Researcher: The target is ribosomal-protein-serine acetyltransferase from Halolactibacillus: MYNYVIEEGIELRPLQVFHTEPLYHLIKASKQHLREFLIFVDLTTKEEHTRQFVEETVLSNAKMKTFVSVIYVDNQVAGLVGFNDIDYQNKRAEIGYWLGEPYIGQGIMTKSAEKMIAYGFDALQLNRMDLKAASTNAKSRAVAERLGFKEEGIIRQAEWMHDHYLDHVHYGLLKHEYNKRTQVNK

The starting minibinder is: MTEEEIRAMEGIKHLAEYLKEHGKDALKRMSVQEIFELLKDYMTPDQISLLIAVLDPKRFMGNN

The two are predicted to dock like this:
Amino acid sequence: MYNYVIEEGIELRPLQVFHTEPLYHLIKASKQHLREFLIFVDLTTKEEHTRQFVEETVLSNAKMKTFVSVIYVDNQVAGLVGFNDIDYQNKRAEIGYWLGEPYIGQGIMTKSAEKMIAYGFDALQLNRMDLKAASTNAKSRAVAERLGFKEEGIIRQAEWMHDHYLDHVHYGLLKHEYNKRTQVNK
Amino acid sequence: MTEEEIRAMEGIKHLAEYLKEHGKDALKRMSVQEIFELLKDYMTPDQISLLIAVLDPKRFMGNN
């Protein structure tokens, strides 16, 4: 997938190695915001860590095991969205995302995730999307709910975060639910 | 080789023995803290972070 324009000033671009530096700087600049729910922030203390992640993910994207895109806002790298695990045998994928602190609260993630969901159902012919969010991450849960995901369960103490456990809320979205929703929005 | 590099090689060997005993996917089931605890006597935090980025890059994508 080349550049995909969502609206003026917002687009998705394929992850490439040259995104290493701007992603690293965005993570560092957004550390206090991101680290509440994203453990990788504390793991990212050198650009080398981001470079290794980007290189492995570009390779994984080429093998079609993942499909991770860079969110651009006004020609600046704003975050990531994509499928961090695609199961073609069972036609399901797990969607993950994050935004840098300057870009939160503007509807950008909902719009970006919606395009990835459409790609997964319409182009990849998937049947199901998985999404998990910390139970206390109200913003991420609101994104999932606005996109039509159904809450399917809570996995208690699923993730150790710094000095405490996070519960994960698990969400699912089925192709027929997506199709019904997109017909209404036409 | 530096002392740090020698210890890191010992850490990688220790991880390989752990994975042989617990299965190749054991790393993916461990929390970040558990991985650090496994390797802290061998590797610096930065070295452990790099190893995680190589072996399980999904962790650097993050969830919601």

Modeller: All structures and binding effects here are predicted from computed interfaces, not measured.

Researcher: Would the binder mutations V32A and N64L hurt its grip?

Modeller: Yes, they are predicted to weaken binding. Binder V32 rests against target I39 and L43, while N64 hydrogen-bonds to the backbone of target Y97. Alanine offers less hydrophobic surface, and leucine's side chain cannot hydrogen-bond. Either could matter, but the variant has no reliable pose.

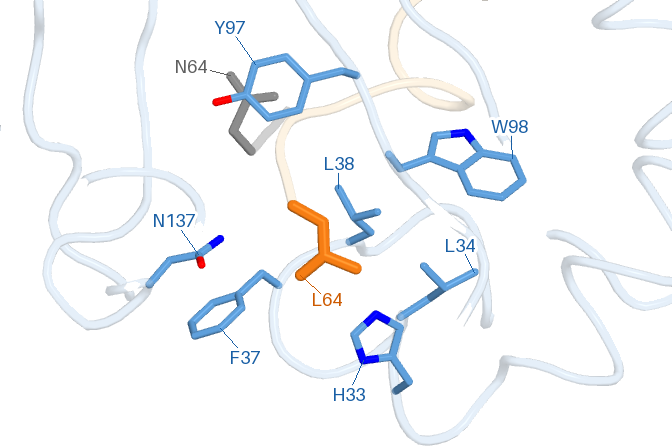
N64L near target H33, Y97 and N137, with the old side chain gray, the new one orange and target residues blue. The close-ups each come from a single predicted structure, whose polar contacts are dashed; only those that persist from model to model count as bonds in the text.

Researcher: Does S49V make the binder stick better?

Modeller: Yes, predicted binding improves, making this the baseline. Serine's hydrogen bond to the backbone of target L43 goes, but valine still touches target L43 and H49. A nonpolar side chain may suit that spot better, though other contacts also shift.

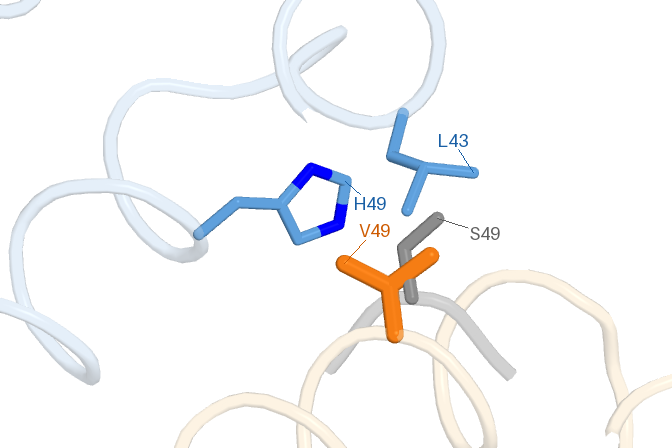
S49V beside target L43 and H49.

Researcher: Suppose someone swaps in A53P and K58P. Is that an upgrade?

Modeller: No, a large predicted downgrade, with no dependable pose. Binder A53 touches target Q52, and K58 forms a salt bridge with target E94. Both sit in helices, which proline probably disrupts, and the lysine's charge disappears too.

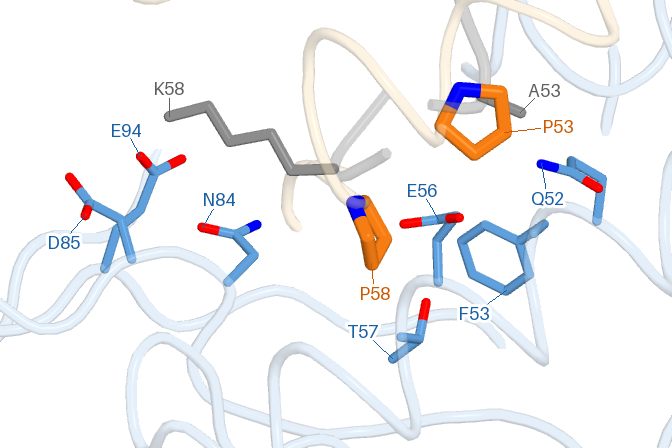
A53P and K58P near target Q52, N84 and E94.

Researcher: The V49I, F60Y variant and the baseline bind about equally. True or false?

Modeller: False; the variant is expected to bind worse. Binder residue 49 still meets target L43 and H49, and residue 60 still meets target F40 and F53. Elsewhere, packing against target W160 and E56 is lost while hydrogen bonds to Y97 appear. These mixed changes don't clearly explain the decline.

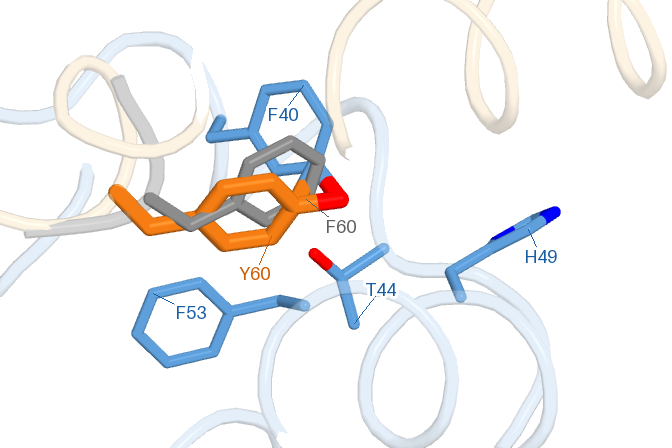
F60Y among target F40, T44, H49 and F53.

Researcher: Would F60V with M61F loosen the binder's hold?

Modeller: Yes, modelled binding falls sharply. In the binder's fourth helix, F60 lies against target F40 and F53, while M61 nestles among target V68, L80 and V81. Valine may leave a gap, and a rigid ring may not fit where flexible methionine does, but there is no trustworthy pose to check.

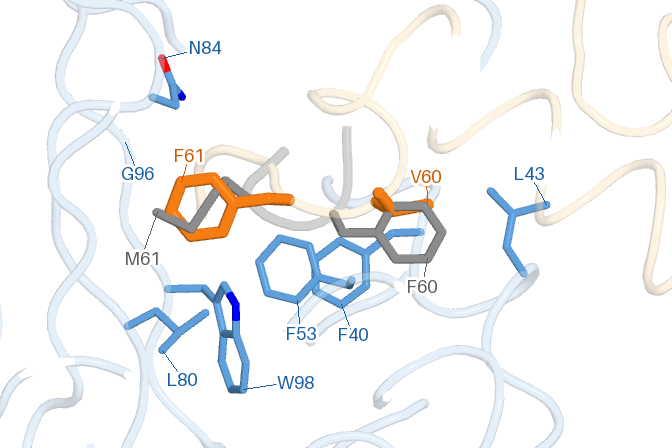
F60V and M61F near target F40, F53, L80 and G96.

Researcher: Does F60W alone improve binding?

Modeller: No, predicted binding stays roughly where it is, so F60 remains. Tryptophan keeps the contacts with target F40 and F53 and adds a hydrogen bond to target T44. The site seems to accept a larger ring without rewarding it.

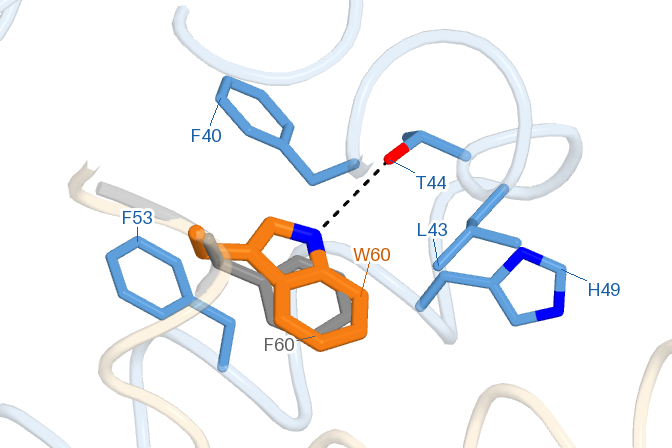
F60W beside target F40, T44 and F53.

Researcher: Would swapping in K58Y and R59K be an upgrade?

Modeller: No, a predicted downgrade. Tyrosine still touches target N84 but loses the salt bridge to target E94, a plausible cost. Binder residue 59 only grazes the target either way, though its effect cannot be separated.

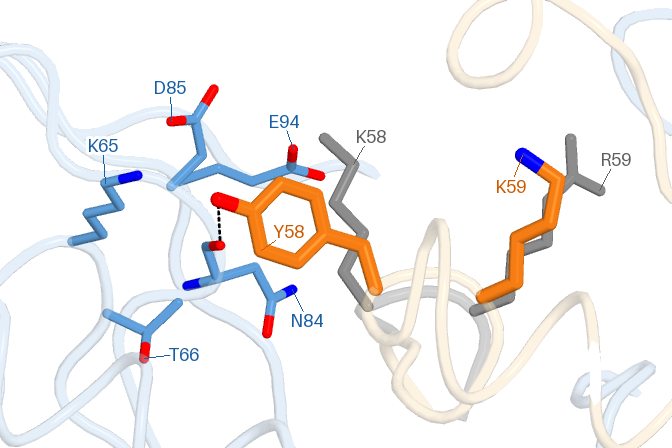
K58Y and R59K near target N84, D85 and E94.

Researcher: Claim: L50M with F60L leaves binding about unchanged. True or false?

Modeller: False; computed binding is far worse, with no convincing pose. Binder L50, in the third helix, lies along target E48, H49 and Q52. Methionine might fit there less well, or leucine at 60 might poorly replace a ring against target F40 and F53.

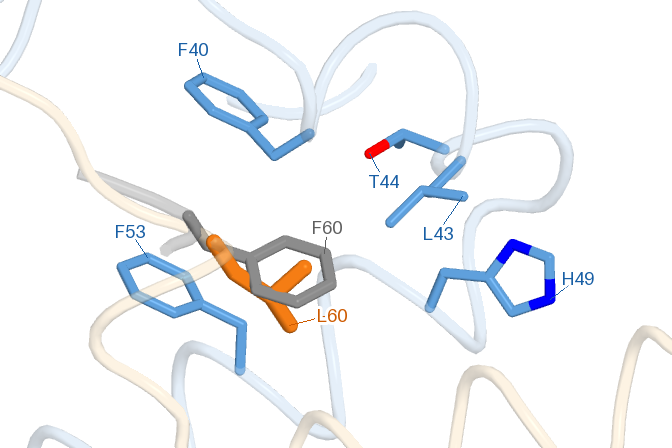
F60L among target F40, L43 and F53.

Researcher: Would S31Y with N64Y hurt the grip?

Modeller: No, they are predicted to improve it, and both enter the baseline. Binder loop residue S31 has no steady contact, whereas Y31 lies against target E159, W160 and Y165 and hydrogen-bonds to the backbone of Q157. At the binder's tip, Y64 reaches target H33, L34, F37 and L38, hydrogen-bonding to H33. It gives up asparagine's packing on target Y97, but binder G62 and N63 gain hydrogen bonds to that residue's backbone. Both rings plausibly help by covering more surface.

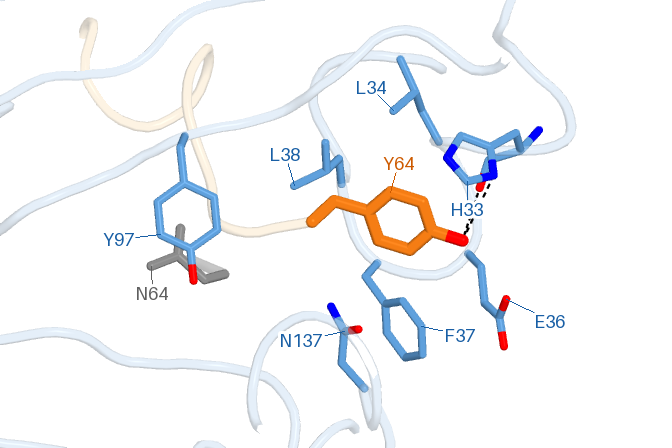
N64Y near target H33, L34, F37, L38 and Y97, with the old binder overlaid on the new pose.

Researcher: Do Y31F and D46S make it stick better?

Modeller: No, predicted binding worsens. Phenylalanine keeps the ring contacts but lacks the hydroxyl that bonds to target Q157. Serine, in the third helix, trades a salt bridge with target K46 for a hydrogen bond to target H49, and removes a like charge near target E48. Either lost bond could be responsible.

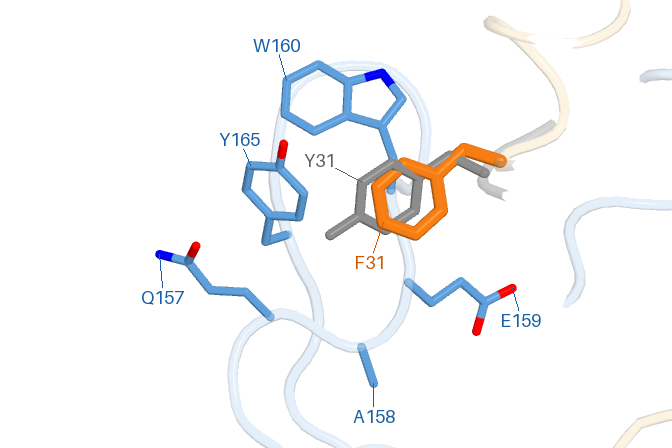
Y31F beside target Q157, E159, W160 and Y165.

Researcher: Suppose A53Y and N63Y go in. An upgrade?

Modeller: No, a steep predicted downgrade, despite new hydrogen bonds from binder Y53 to target F40 and T44, and from binder Y63 to target E94. Asparagine's bonds to the target backbone at Y97 and K132 vanish, and binder F60 gains new neighbours. The bulky rings may be displacing a better arrangement.

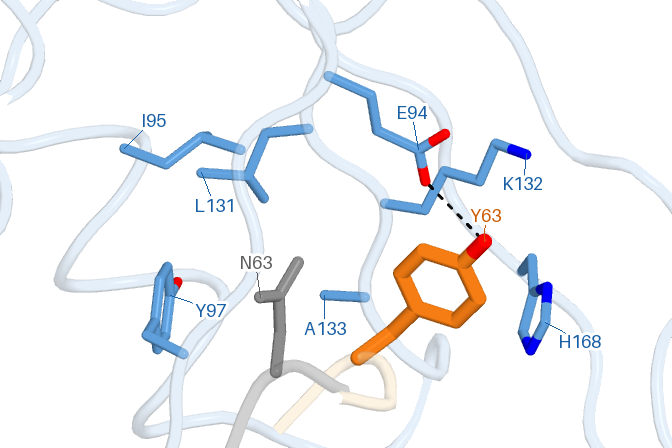
N63Y near target E94, Y97, K132 and H168.

Researcher: V32I and the baseline bind about equally. True or false?

Modeller: True, as predicted here, so V32 stays. Both side chains reach target I39 and L43 from the second helix, and the extra carbon finds no new partner.

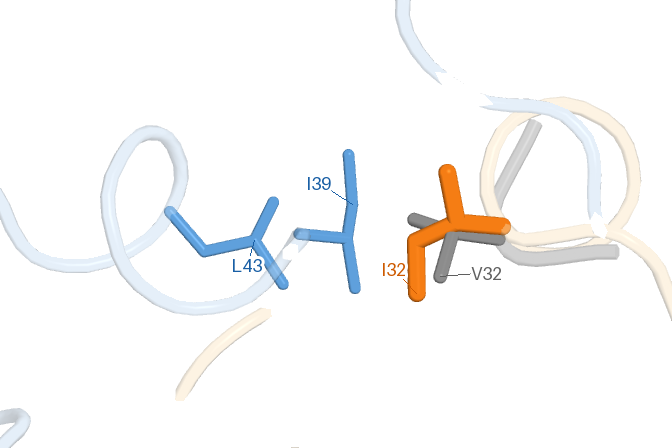
V32I beside target I39 and L43.

Researcher: Would F60M with G62W weaken the hold?

Modeller: Yes, the predicted loss is large, and no reliable pose emerges. Methionine removes the ring facing target F40 and F53. Binder G62 pairs backbone to backbone with target Y97, a close approach that tryptophan could obstruct.

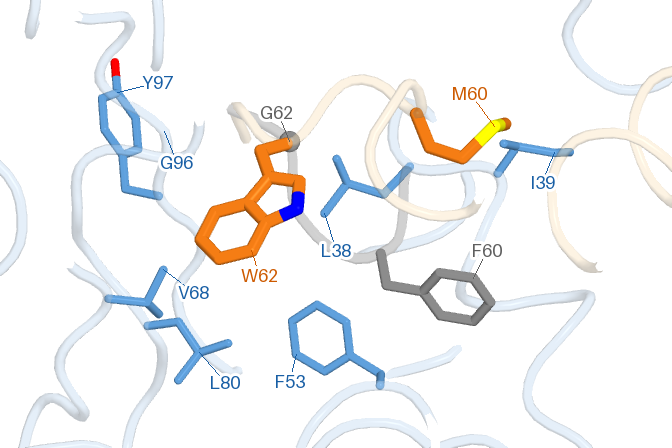
F60M and G62W near target F53, G96 and Y97.

Researcher: Does combining D46S and F60Y help it stick?

Modeller: No, modelled binding is far worse. The mutations remove the charge paired with target K46 and add a hydroxyl near target F40 and F53. Each also appears in an earlier weaker variant, but neither appears alone, and the uncertain pose leaves the size of this drop unexplained.

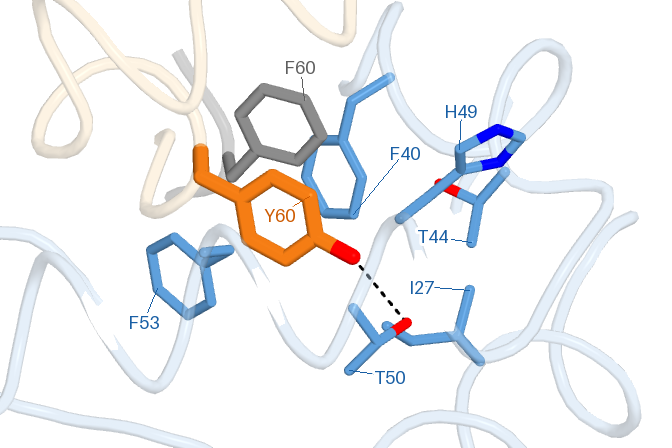
F60Y among target I27, F40, T44 and F53.

Researcher: Suppose someone introduces Q33Y and A53I. Is that an upgrade?

Modeller: Yes, a predicted upgrade, and both are kept. Binder Y33, in the second helix, meets target W160 as glutamine does, now with an aromatic ring. Binder I53 extends alanine's contact with target Q52 to H49 and F53. Binder K58 also gains a salt bridge to target D85. Fuller packing may explain the gain, but neither mutation can be credited alone.

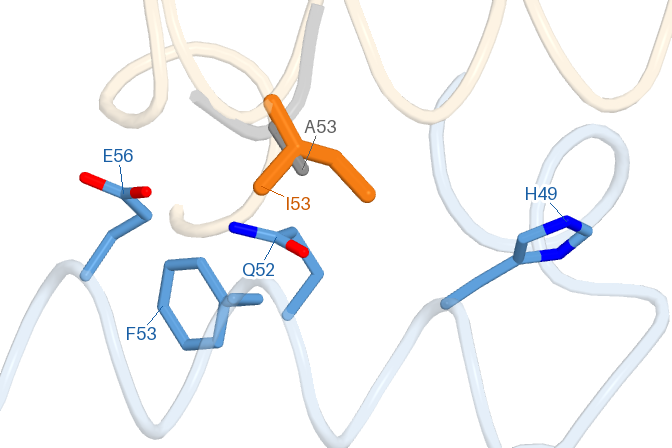
A53I beside target H49, Q52 and F53.

Researcher: Which design is best overall?

Modeller: The one carrying S31Y, Q33Y, S49V, A53I and N64Y, predicted to bind far better than the start: MTEEEIRAMEGIKHLAEYLKEHGKDALKRMYVYEIFELLKDYMTPDQIVLLIIVLDPKRFMGNY

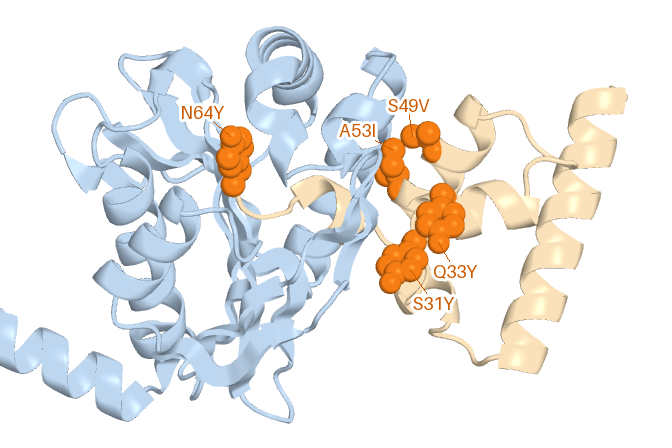
The final complex, with the target pale blue, the binder pale orange and side chains changed from the start as orange spheres.

Researcher: What does this target want from a binder?

Modeller: The predictions favor a hydrophobic centre: phenylalanine or tryptophan at binder position 60 against target F40 and F53, methionine at 61, valine at 49, isoleucine at 53, and valine or isoleucine at 32. Around it, they favor tyrosines at 31 and 33 beside target W160, and at 64 beside target H33. The best design also keeps binder K58 facing target D85 and E94, and binder G62 and N63 bonded to the target backbone.

They argue against prolines in the contacting helices, non-aromatic residues or tyrosine at 60, bulky rings at 62 and 63, and removing the charges at 46 and 58. Those warnings all come from paired mutations, so each position's share is uncertain.